# Editing a minibinder against endoribonuclease YbeY

The target was the bacterial endoribonuclease YbeY: MNTGKFNRVNFEINKLTPDKTSVVFLKKIAENTVKIIKLKGFNEISIAIVCNTRMKNLNRKYRGKNETTDVLAFDYGEIFICLPQAKRQAKKIKHSLKKELAILLIHGILHLAGYNDRTKSGYNKMVKLQEDLCQRTI

The starting minibinder was: MRRRLRYQVIPVEVDGETLYRLIIWLRVDDDETGQRAVIHMPSQFKPSLRAARAEFRRQLAALQ

A model of the two together, with the target as the first chain:
């Protein structure tokens, strides 16, 4: 199975704040997204599910704001998702935490692809794809 | 001093009503380290496209 390693992204998901959302589910979302958008330039993408405090610290370092956010993505292949913020957002629109985490993960991956593809038509296709992926998976 | 805000608006159905999910993000580039990050603002849920676009313009003006 040598050939898969050159074109496949390995996902590591670290839950730094525990919740019931399946790591297997999140990996499936990530794998489908990367495959469909044909993401290049990454052997591994790390995804960390974090608390408010961790996200505020990251946000302060890079934005100068002591505020939380929902997603932060680094171009070297690391994505941070704030679990409490995801919970608040899911509640506001009455959908599951599972669906919200999937949406945020897809957006994080699309940002990595947007760094490598800056065309406006590419972004529009990714938006529609994100909606389709969420509907199919959830 | 390059600040680039982008946004995306996604319609969402909630109890038979359409809300508009406004996603705003900022790209931060550090030329000395080569690190680049994309940072979301928390998602906002607006009653119309017009309201979502108005909020983005307010955020853009606040950064300039």

All structures and binding effects described here were predicted by computation, and none was measured in a laboratory.

## p.Arg21Glu/p.Val38Arg/p.Pro42Glu

In the starting binder, Arg21 formed a salt bridge with target Glu100, Val38 paired its backbone with target Ala73 and lay against His111, and Pro42 rested on target Thr69 and Gln85. Predicted binding was greatly reduced, so the starting design remained the reference. The mutant could not be placed reliably on YbeY. Repulsion between the new Glu21 and target Glu100 may have contributed, although the three edits were not separated.

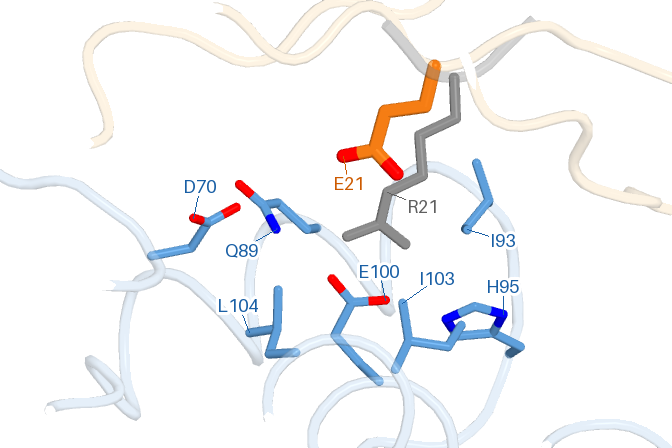
The p.Arg21Glu edit overlaid on the reference pose near target Glu100, with the old side chain gray, the new one orange and target residues blue. Dashes in these pictures mark polar contacts in a single prediction; a bond that most other predictions lack is treated as absent in the text.

## p.His40Thr

His40, on the binder's third strand, hydrogen-bonded to target Asp70 and His111 and pressed against Val71 and His107. Threonine was predicted to be advantageous, and this mutant became the reference. Thr40 gave up the His111 bond, but hydrogen-bonded to target His107 and paired its backbone with both Asp70 and Val71. A compact, β-branched residue favors an extended backbone and probably suited this strand pairing better.

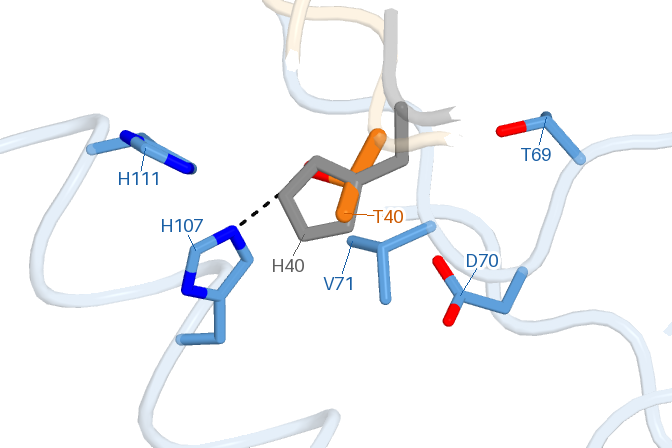
The p.His40Thr edit among target Asp70, Val71, His107 and His111.

## p.Phe45Gly

Binder Phe45, on the fourth strand, lay across the target's helical residues Gln89, Lys92 and Ile93. With glycine there, computed binding went down steeply, and the edit was dropped. No dependable complex emerged. Losing the ring presumably removed an important nonpolar contact, and glycine may also have loosened the strand.

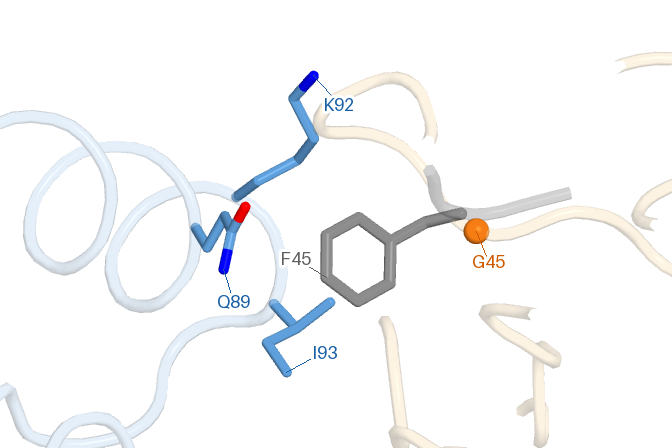
The p.Phe45Gly edit overlaid on the reference pose beside target Gln89, Lys92 and Ile93.

## p.Gln8Met/p.Ile10Val/p.Trp25Asp/p.Met41Leu

On the binder's first strand, Gln8 touched target Tyr123 and Gln130, and Ile10 also met Gln130. Second-strand Trp25 covered target His107, His111 and Asn116, while loop residue Met41 leaned on target Arg63. The mutant was predicted to bind better, and all four edits entered the reference.

Met8 settled against target His107, Tyr123 and Val127, and Asp25 hydrogen-bonded to target His107, His111 and Tyr123. Val10 only grazed the target, and Leu41 kept the Arg63 contact while adding a backbone bond to target Thr69. A small carboxylate among hydrogen-bond donors, with a flexible nonpolar neighbor, plausibly explained the gain, but no edit could be credited alone.

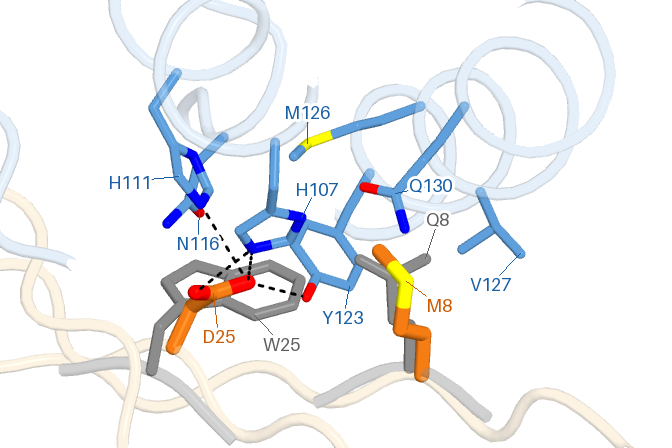
The p.Trp25Asp and p.Gln8Met edits near target His107, His111, Tyr123 and Val127.

## p.Val28Ile/p.Gln35Leu/p.Ser43Ala

Binder Val28 contacted target Tyr62, Gln35 contacted target Phe74, and loop residue Ser43 hydrogen-bonded to target Asp70 and Gln89. Computed binding went up, making this mutant the reference. Leu35 reached both aromatic rings, whereas Ile28 hardly met Tyr62. Ala43 lost the hydroxyl's bond to Asp70, but kept both backbone bonds and rested on Gln89. Better nonpolar packing may have accounted for the joint effect.

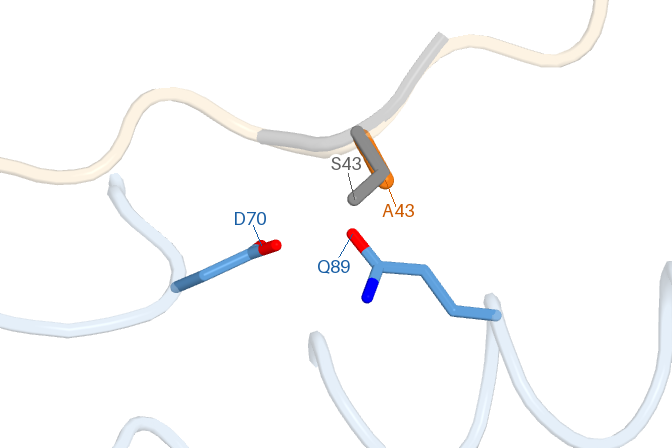
The p.Ser43Ala edit with target Asp70 and Gln89.

## p.Tyr7Leu/p.Val14Tyr/p.Asp15Trp/p.Leu41Lys

Binder Val14 sat against target Ile93 and Lys94, and Asp15 formed a salt bridge with that lysine. Binder Tyr7 and Leu41 made only glancing contacts. The combination was predicted to be severely damaging and was discarded. Tyr14 and Trp15 touched the same partners as before, and Leu7 and Lys41 stayed peripheral, but the salt bridge was gone. That loss may have mattered, though the contacts did not clearly explain so large a drop.

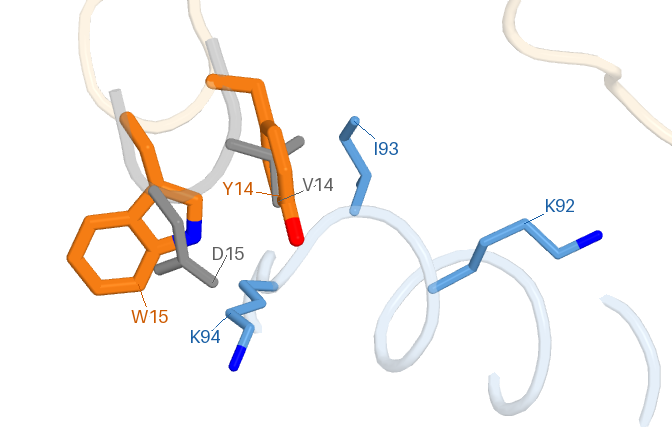
The p.Val14Tyr and p.Asp15Trp edits beside target Lys92, Ile93 and Lys94.

## p.Arg6Ser

Arg6, on the binder's first strand, hydrogen-bonded to the backbone of target Arg118 and ran along Thr119, Lys120 and Tyr123. The serine mutant was predicted to bind worse, so arginine stayed. Ser6 bonded to target Asp117 instead. That local contact apparently could not replace the surface covered by the much longer arginine.

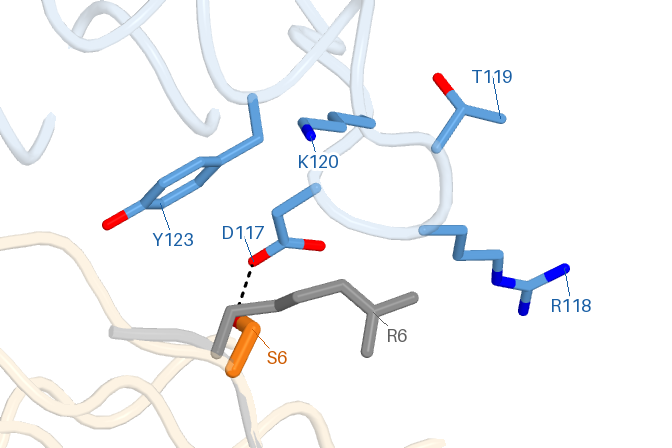
The p.Arg6Ser edit near target Asp117, Arg118, Thr119, Lys120 and Tyr123.

## p.Met8Asn/p.Asp25Tyr/p.Leu35Gly/p.Thr40Leu

Binder Met8, Asp25 and Thr40 all converged on target His107, while Leu35 covered target Tyr62 and Phe74. Predicted binding was sharply reduced, and the reference stood. The mutant's placement was too uncertain to assign contacts. Crowding at positions 25 and 40 and lost packing at 8 and 35 were all possible causes.

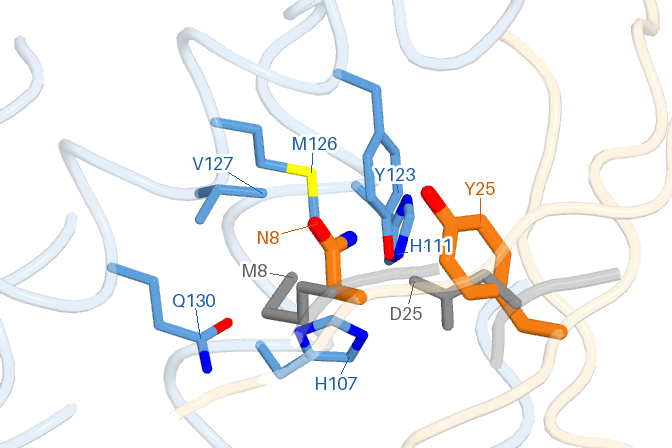
The p.Met8Asn and p.Asp25Tyr edits overlaid on the reference pose near target His107, His111 and Tyr123.

## p.Pro42Ala

Pro42, in the loop after the binder's third strand, touched target Thr69 and Gln85. Alanine was predicted to be tolerated, with essentially no change, and the reference kept proline. Ala42 retained only the Gln85 contact, suggesting that neither the proline ring nor its contact with Thr69 was essential.

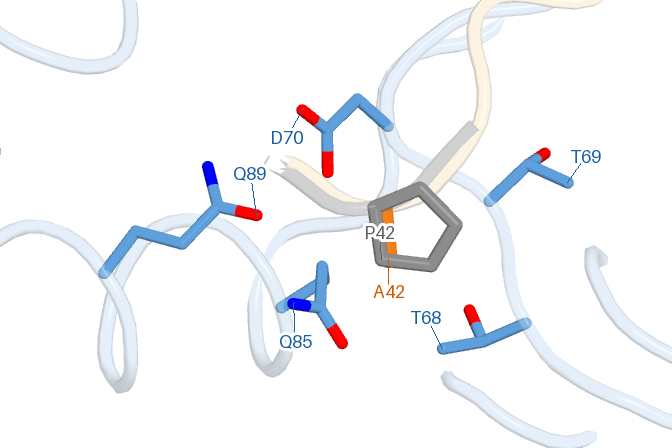
The p.Pro42Ala edit near target Thr69 and Gln85.

## p.Arg4Gln/p.Asp25Tyr/p.Arg27Asp/p.Ala37Trp

Binder Arg4 lay near the like-charged target Arg118, and Asp25 bonded to target His107, His111 and Tyr123. Binder Arg27 formed salt bridges with target Asp75 and Asp117, and Ala37 touched target Phe74. Computed binding went far down, and none of the edits was kept.

Trp37 spread over target Tyr62, Leu72 and Phe74, but Gln4 and Asp27 had no steady partners, and Tyr25 merely leaned on target His111. The lost hydrogen bonds and salt bridges probably outweighed the added aromatic packing.

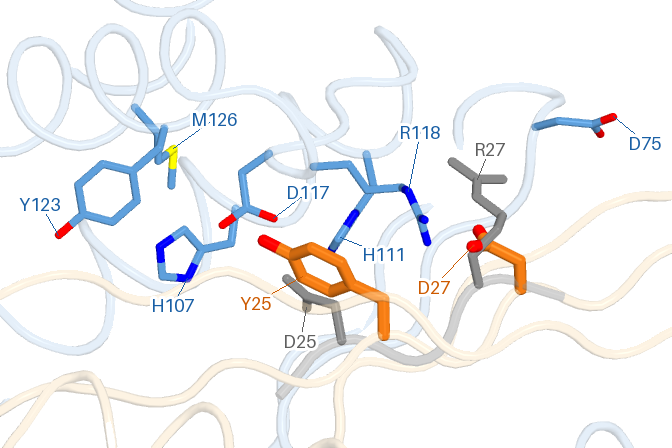
The p.Asp25Tyr and p.Arg27Asp edits with target Asp75, His107, His111 and Asp117.

## p.Asp25Glu

This edit added a methylene to binder Asp25, whose carboxylate engaged target His107, His111 and Tyr123. It was predicted to be highly damaging, and aspartate was retained. Glu25 still bonded to both histidines but traded Tyr123 for target Asn116, and binder Arg27 lost its salt bridge to target Asp117. With the charge unchanged, the likely problem was reach, as the longer side chain seemed to disturb the surrounding network.

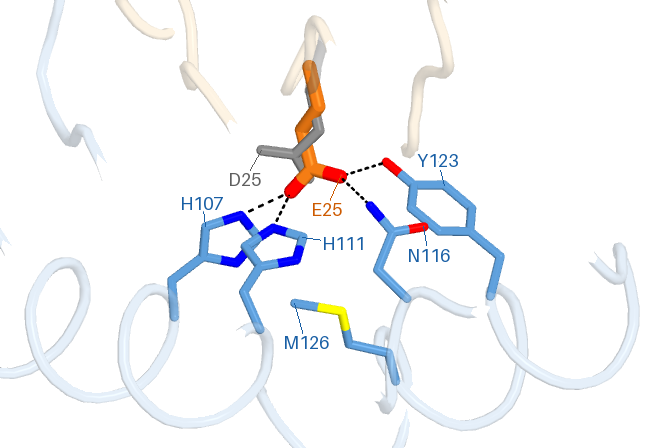
The p.Asp25Glu edit among target His107, His111, Asn116 and Tyr123.

## p.Met8Glu/p.Leu35Gln/p.Ala37Val/p.Thr40His

Binder Met8 nestled among target His107, Tyr123, Val127 and Gln130, Leu35 and Ala37 shared target Phe74, and Thr40 paired with target Asp70 and Val71. The mutant was predicted to bind much worse and was set aside. Glu8 made no lasting contact and Gln35 lost target Tyr62, although Val37 gained it and His40 preserved the pairing. Putting a charge at a largely nonpolar site probably added to the cost of reversing p.His40Thr.

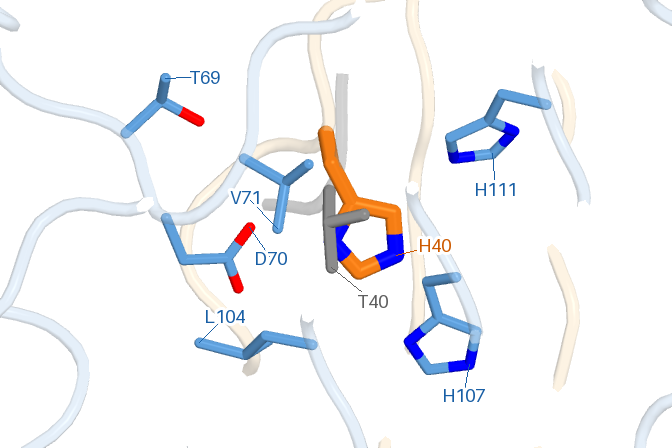
The p.Thr40His edit beside target Asp70, Val71, His107 and His111.

## p.Ile39Leu/p.Thr40Gln/p.Ala62Arg

Binder Ile39 lay against target Arg63, Thr69 and Leu72, and Thr40 against target Asp70, Val71 and His107. Ala62, in the binder's helix, had no steady partner. Predicted binding was strongly reduced, leaving the reference as it was. Leu39 added target Asn59 and Tyr62, Gln40 kept threonine's contacts, and Arg62 remained unengaged. These contacts did not explain the result, though removing adjacent β-branched residues may have weakened the strand.

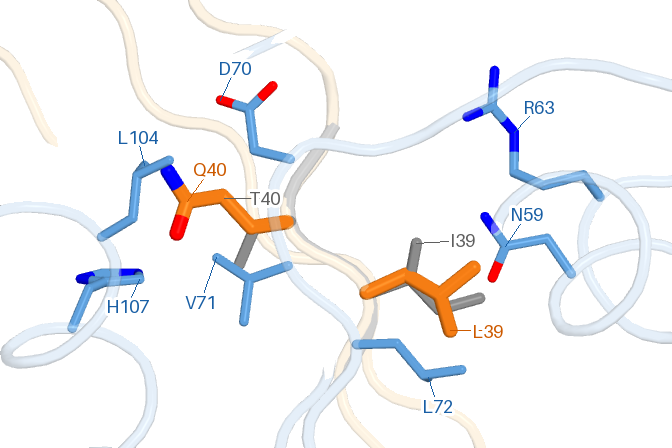
The p.Thr40Gln and p.Ile39Leu edits near target Arg63, Asp70, Val71 and Leu72.

## p.Arg21Tyr/p.Arg27Asn/p.Ile39Gln

Binder Arg21 paired with target Glu100, Arg27 with target Asp75 and Asp117, and Ile39 rested on target Arg63, Thr69 and Leu72. Computed binding went down heavily, and the edits were rejected. No convincing bound arrangement was found. Removing salt bridges from separate patches while making a packing residue polar may have left too little to hold the binder in place.

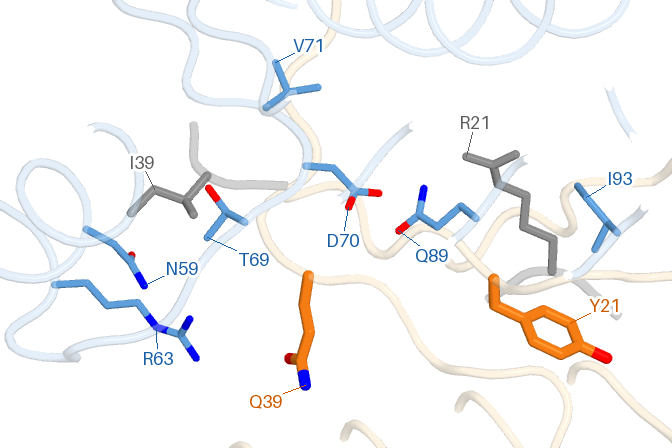
The p.Ile39Gln and p.Arg21Tyr edits overlaid on the reference pose with target Arg63, Thr69, Gln89 and Ile93.

## p.Asp15Glu/p.Asp29Tyr/p.Val38Tyr/p.Pro42Ala

Binder Asp15 and Asp29 formed salt bridges with target Lys94 and Arg118, respectively. Val38 touched target His111, and Pro42 touched target Thr69 and Gln85. The set was predicted to be damaging and was not carried forward.

Glu15 kept its bridge, Ala42 kept Gln85, and Tyr38 extended to target Asn116 and Asp117. However, Tyr29 disengaged, and binder Arg27 lost its bridge to target Asp75. Disrupted charge pairing seemed a likelier cause than p.Pro42Ala, which had been tolerated alone.

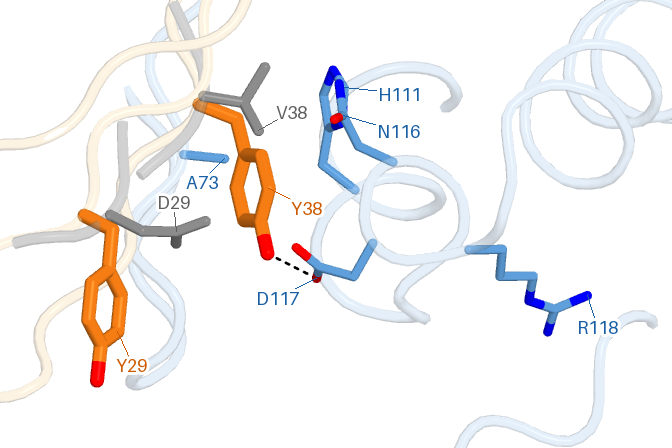
The p.Val38Tyr and p.Asp29Tyr edits near target His111, Asp117 and Arg118.

## p.Met8Gln/p.Asp15Tyr/p.Ala37Phe/p.Val38Tyr

Binder Met8 spanned target His107, Tyr123, Val127 and Gln130, and Asp15 paired with target Lys94. Ala37 and Val38 met target Phe74 and His111, respectively. This mutant was predicted to bind far worse, and the reference held. Gln8 kept only Tyr123 and Val127, and Tyr15 could not form the salt bridge. Phe37 added target Tyr62 and Tyr38 added target Asn116, but the extra bulk apparently did not compensate.

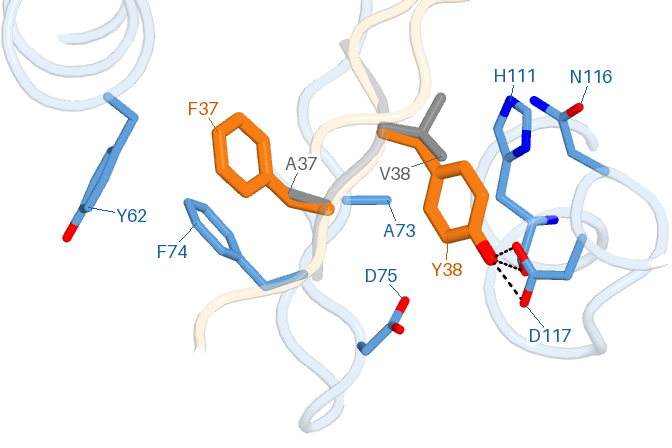
The p.Val38Tyr and p.Ala37Phe edits with target Tyr62, Phe74, His111 and Asn116.

## p.Arg21Trp/p.Arg27Met/p.Pro42Phe

Nonpolar side chains replaced binder Arg21, the partner of target Glu100, and Arg27, the partner of target Asp75 and Asp117. Phenylalanine replaced Pro42 beside target Thr69 and Gln85. Predicted binding was drastically reduced, and nothing was adopted. The modelled complex was unreliable, as in the other mutants lacking Arg21. This hinted that its salt bridge mattered, although Arg21 was never edited alone.

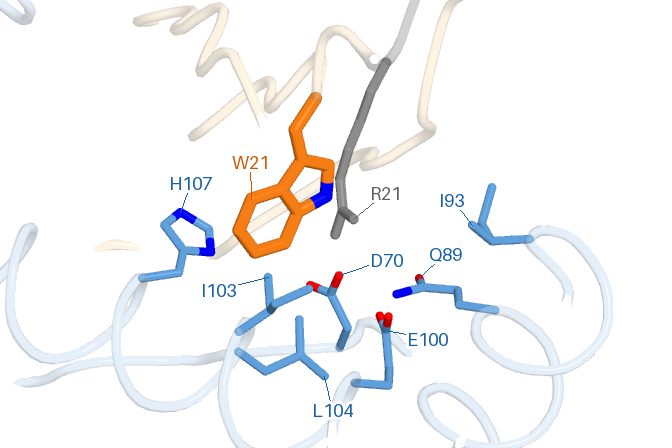
The p.Arg21Trp edit near target Ile93, Glu100, Ile103 and Leu104.

## p.Arg6Gln/p.Val14Ile/p.Asp15Tyr

Binder Arg6 followed the target from Arg118 to Tyr123, Val14 touched target Ile93 and Lys94, and Asp15 bridged to that lysine. Computed binding went down, so the reference was unchanged. Gln6 contacted only target Asp117, Ile14 only Ile93, and Tyr15 met Lys94 without a charge pair. The shift at position 6 resembled that of p.Arg6Ser and may have carried a similar cost.

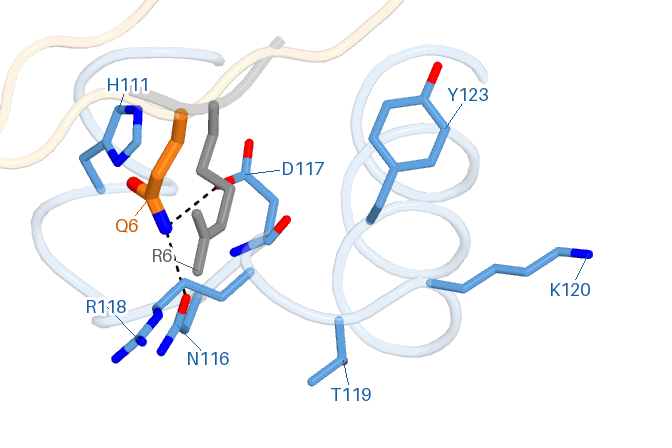
The p.Arg6Gln edit beside target Asp117, Arg118 and Tyr123.

## p.Arg6Ser/p.Thr40Ser/p.Leu41Asn/p.Pro42Asn

Binder Arg6 bonded to the backbone of target Arg118, and Thr40 paired with target Asp70 and Val71. Leu41 skimmed the surface, while Pro42 touched target Thr69 and Gln85. The mutant was predicted to bind much worse and did not replace the reference.

Ser6 again moved to target Asp117. Ser40 hydrogen-bonded to target His107 but lost the backbone pairing with Asp70, which Asn42 now contacted, and Asn41 stayed marginal. Losing threonine's methyl group may have compounded the penalty already seen for p.Arg6Ser.

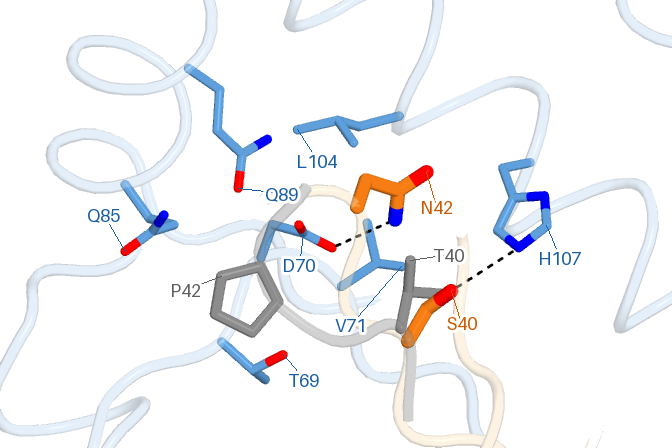
The p.Thr40Ser and p.Pro42Asn edits among target Asp70, Val71, Leu104 and His107.

## The final design and what YbeY wants from a binder

The best design overall carried p.Gln8Met/p.Ile10Val/p.Trp25Asp/p.Val28Ile/p.Gln35Leu/p.His40Thr/p.Met41Leu/p.Ser43Ala and was predicted to bind far better than the start, with a confidently modelled interface.

Its sequence was: MRRRLRYMVVPVEVDGETLYRLIIDLRIDDDETGLRAVITLPAQFKPSLRAARAEFRRQLAALQ

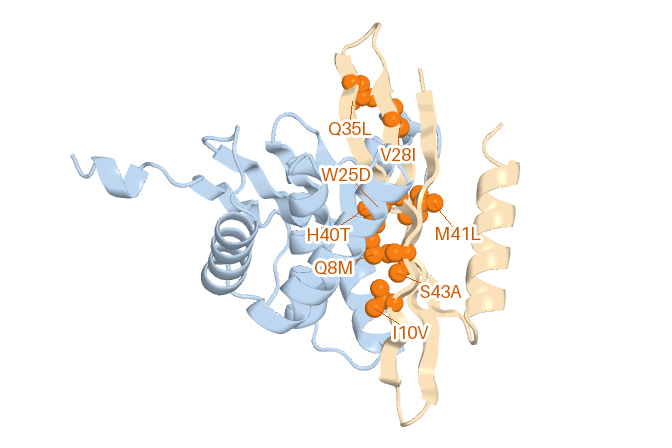
The whole final complex, with the target pale blue, the binder pale orange and side chains that differ from the start as orange spheres.

The predictions favored a binder strand, residues 36 to 40, paired backbone to backbone with the target between Asp70 and Asp75. Single edits gave the firmest guidance on binder side chains. They favored a compact threonine at 40, a short aspartate at 25 facing target His107, His111 and Tyr123, a long arginine at 6 along the target's Arg118 loop, and phenylalanine at 45 against target Gln89, Lys92 and Ile93. Position 42 accepted proline or alanine.

Combined edits pointed, less certainly, to nonpolar packing by binder Met8, Leu35 and Ile39. They also supported keeping the salt bridges from binder Asp15 to target Lys94, Arg21 to target Glu100, Arg27 to target Asp75 and Asp117, and Asp29 to target Arg118.

The predictions argued against lengthening binder Asp25, shortening Arg6, stripping the ring from Phe45 or making position 8 polar. Mutants that traded charge pairs for aromatic rings, or put bulky residues at 37, 38 or 40, consistently had lower predicted binding, even when the new side chains touched more of the target.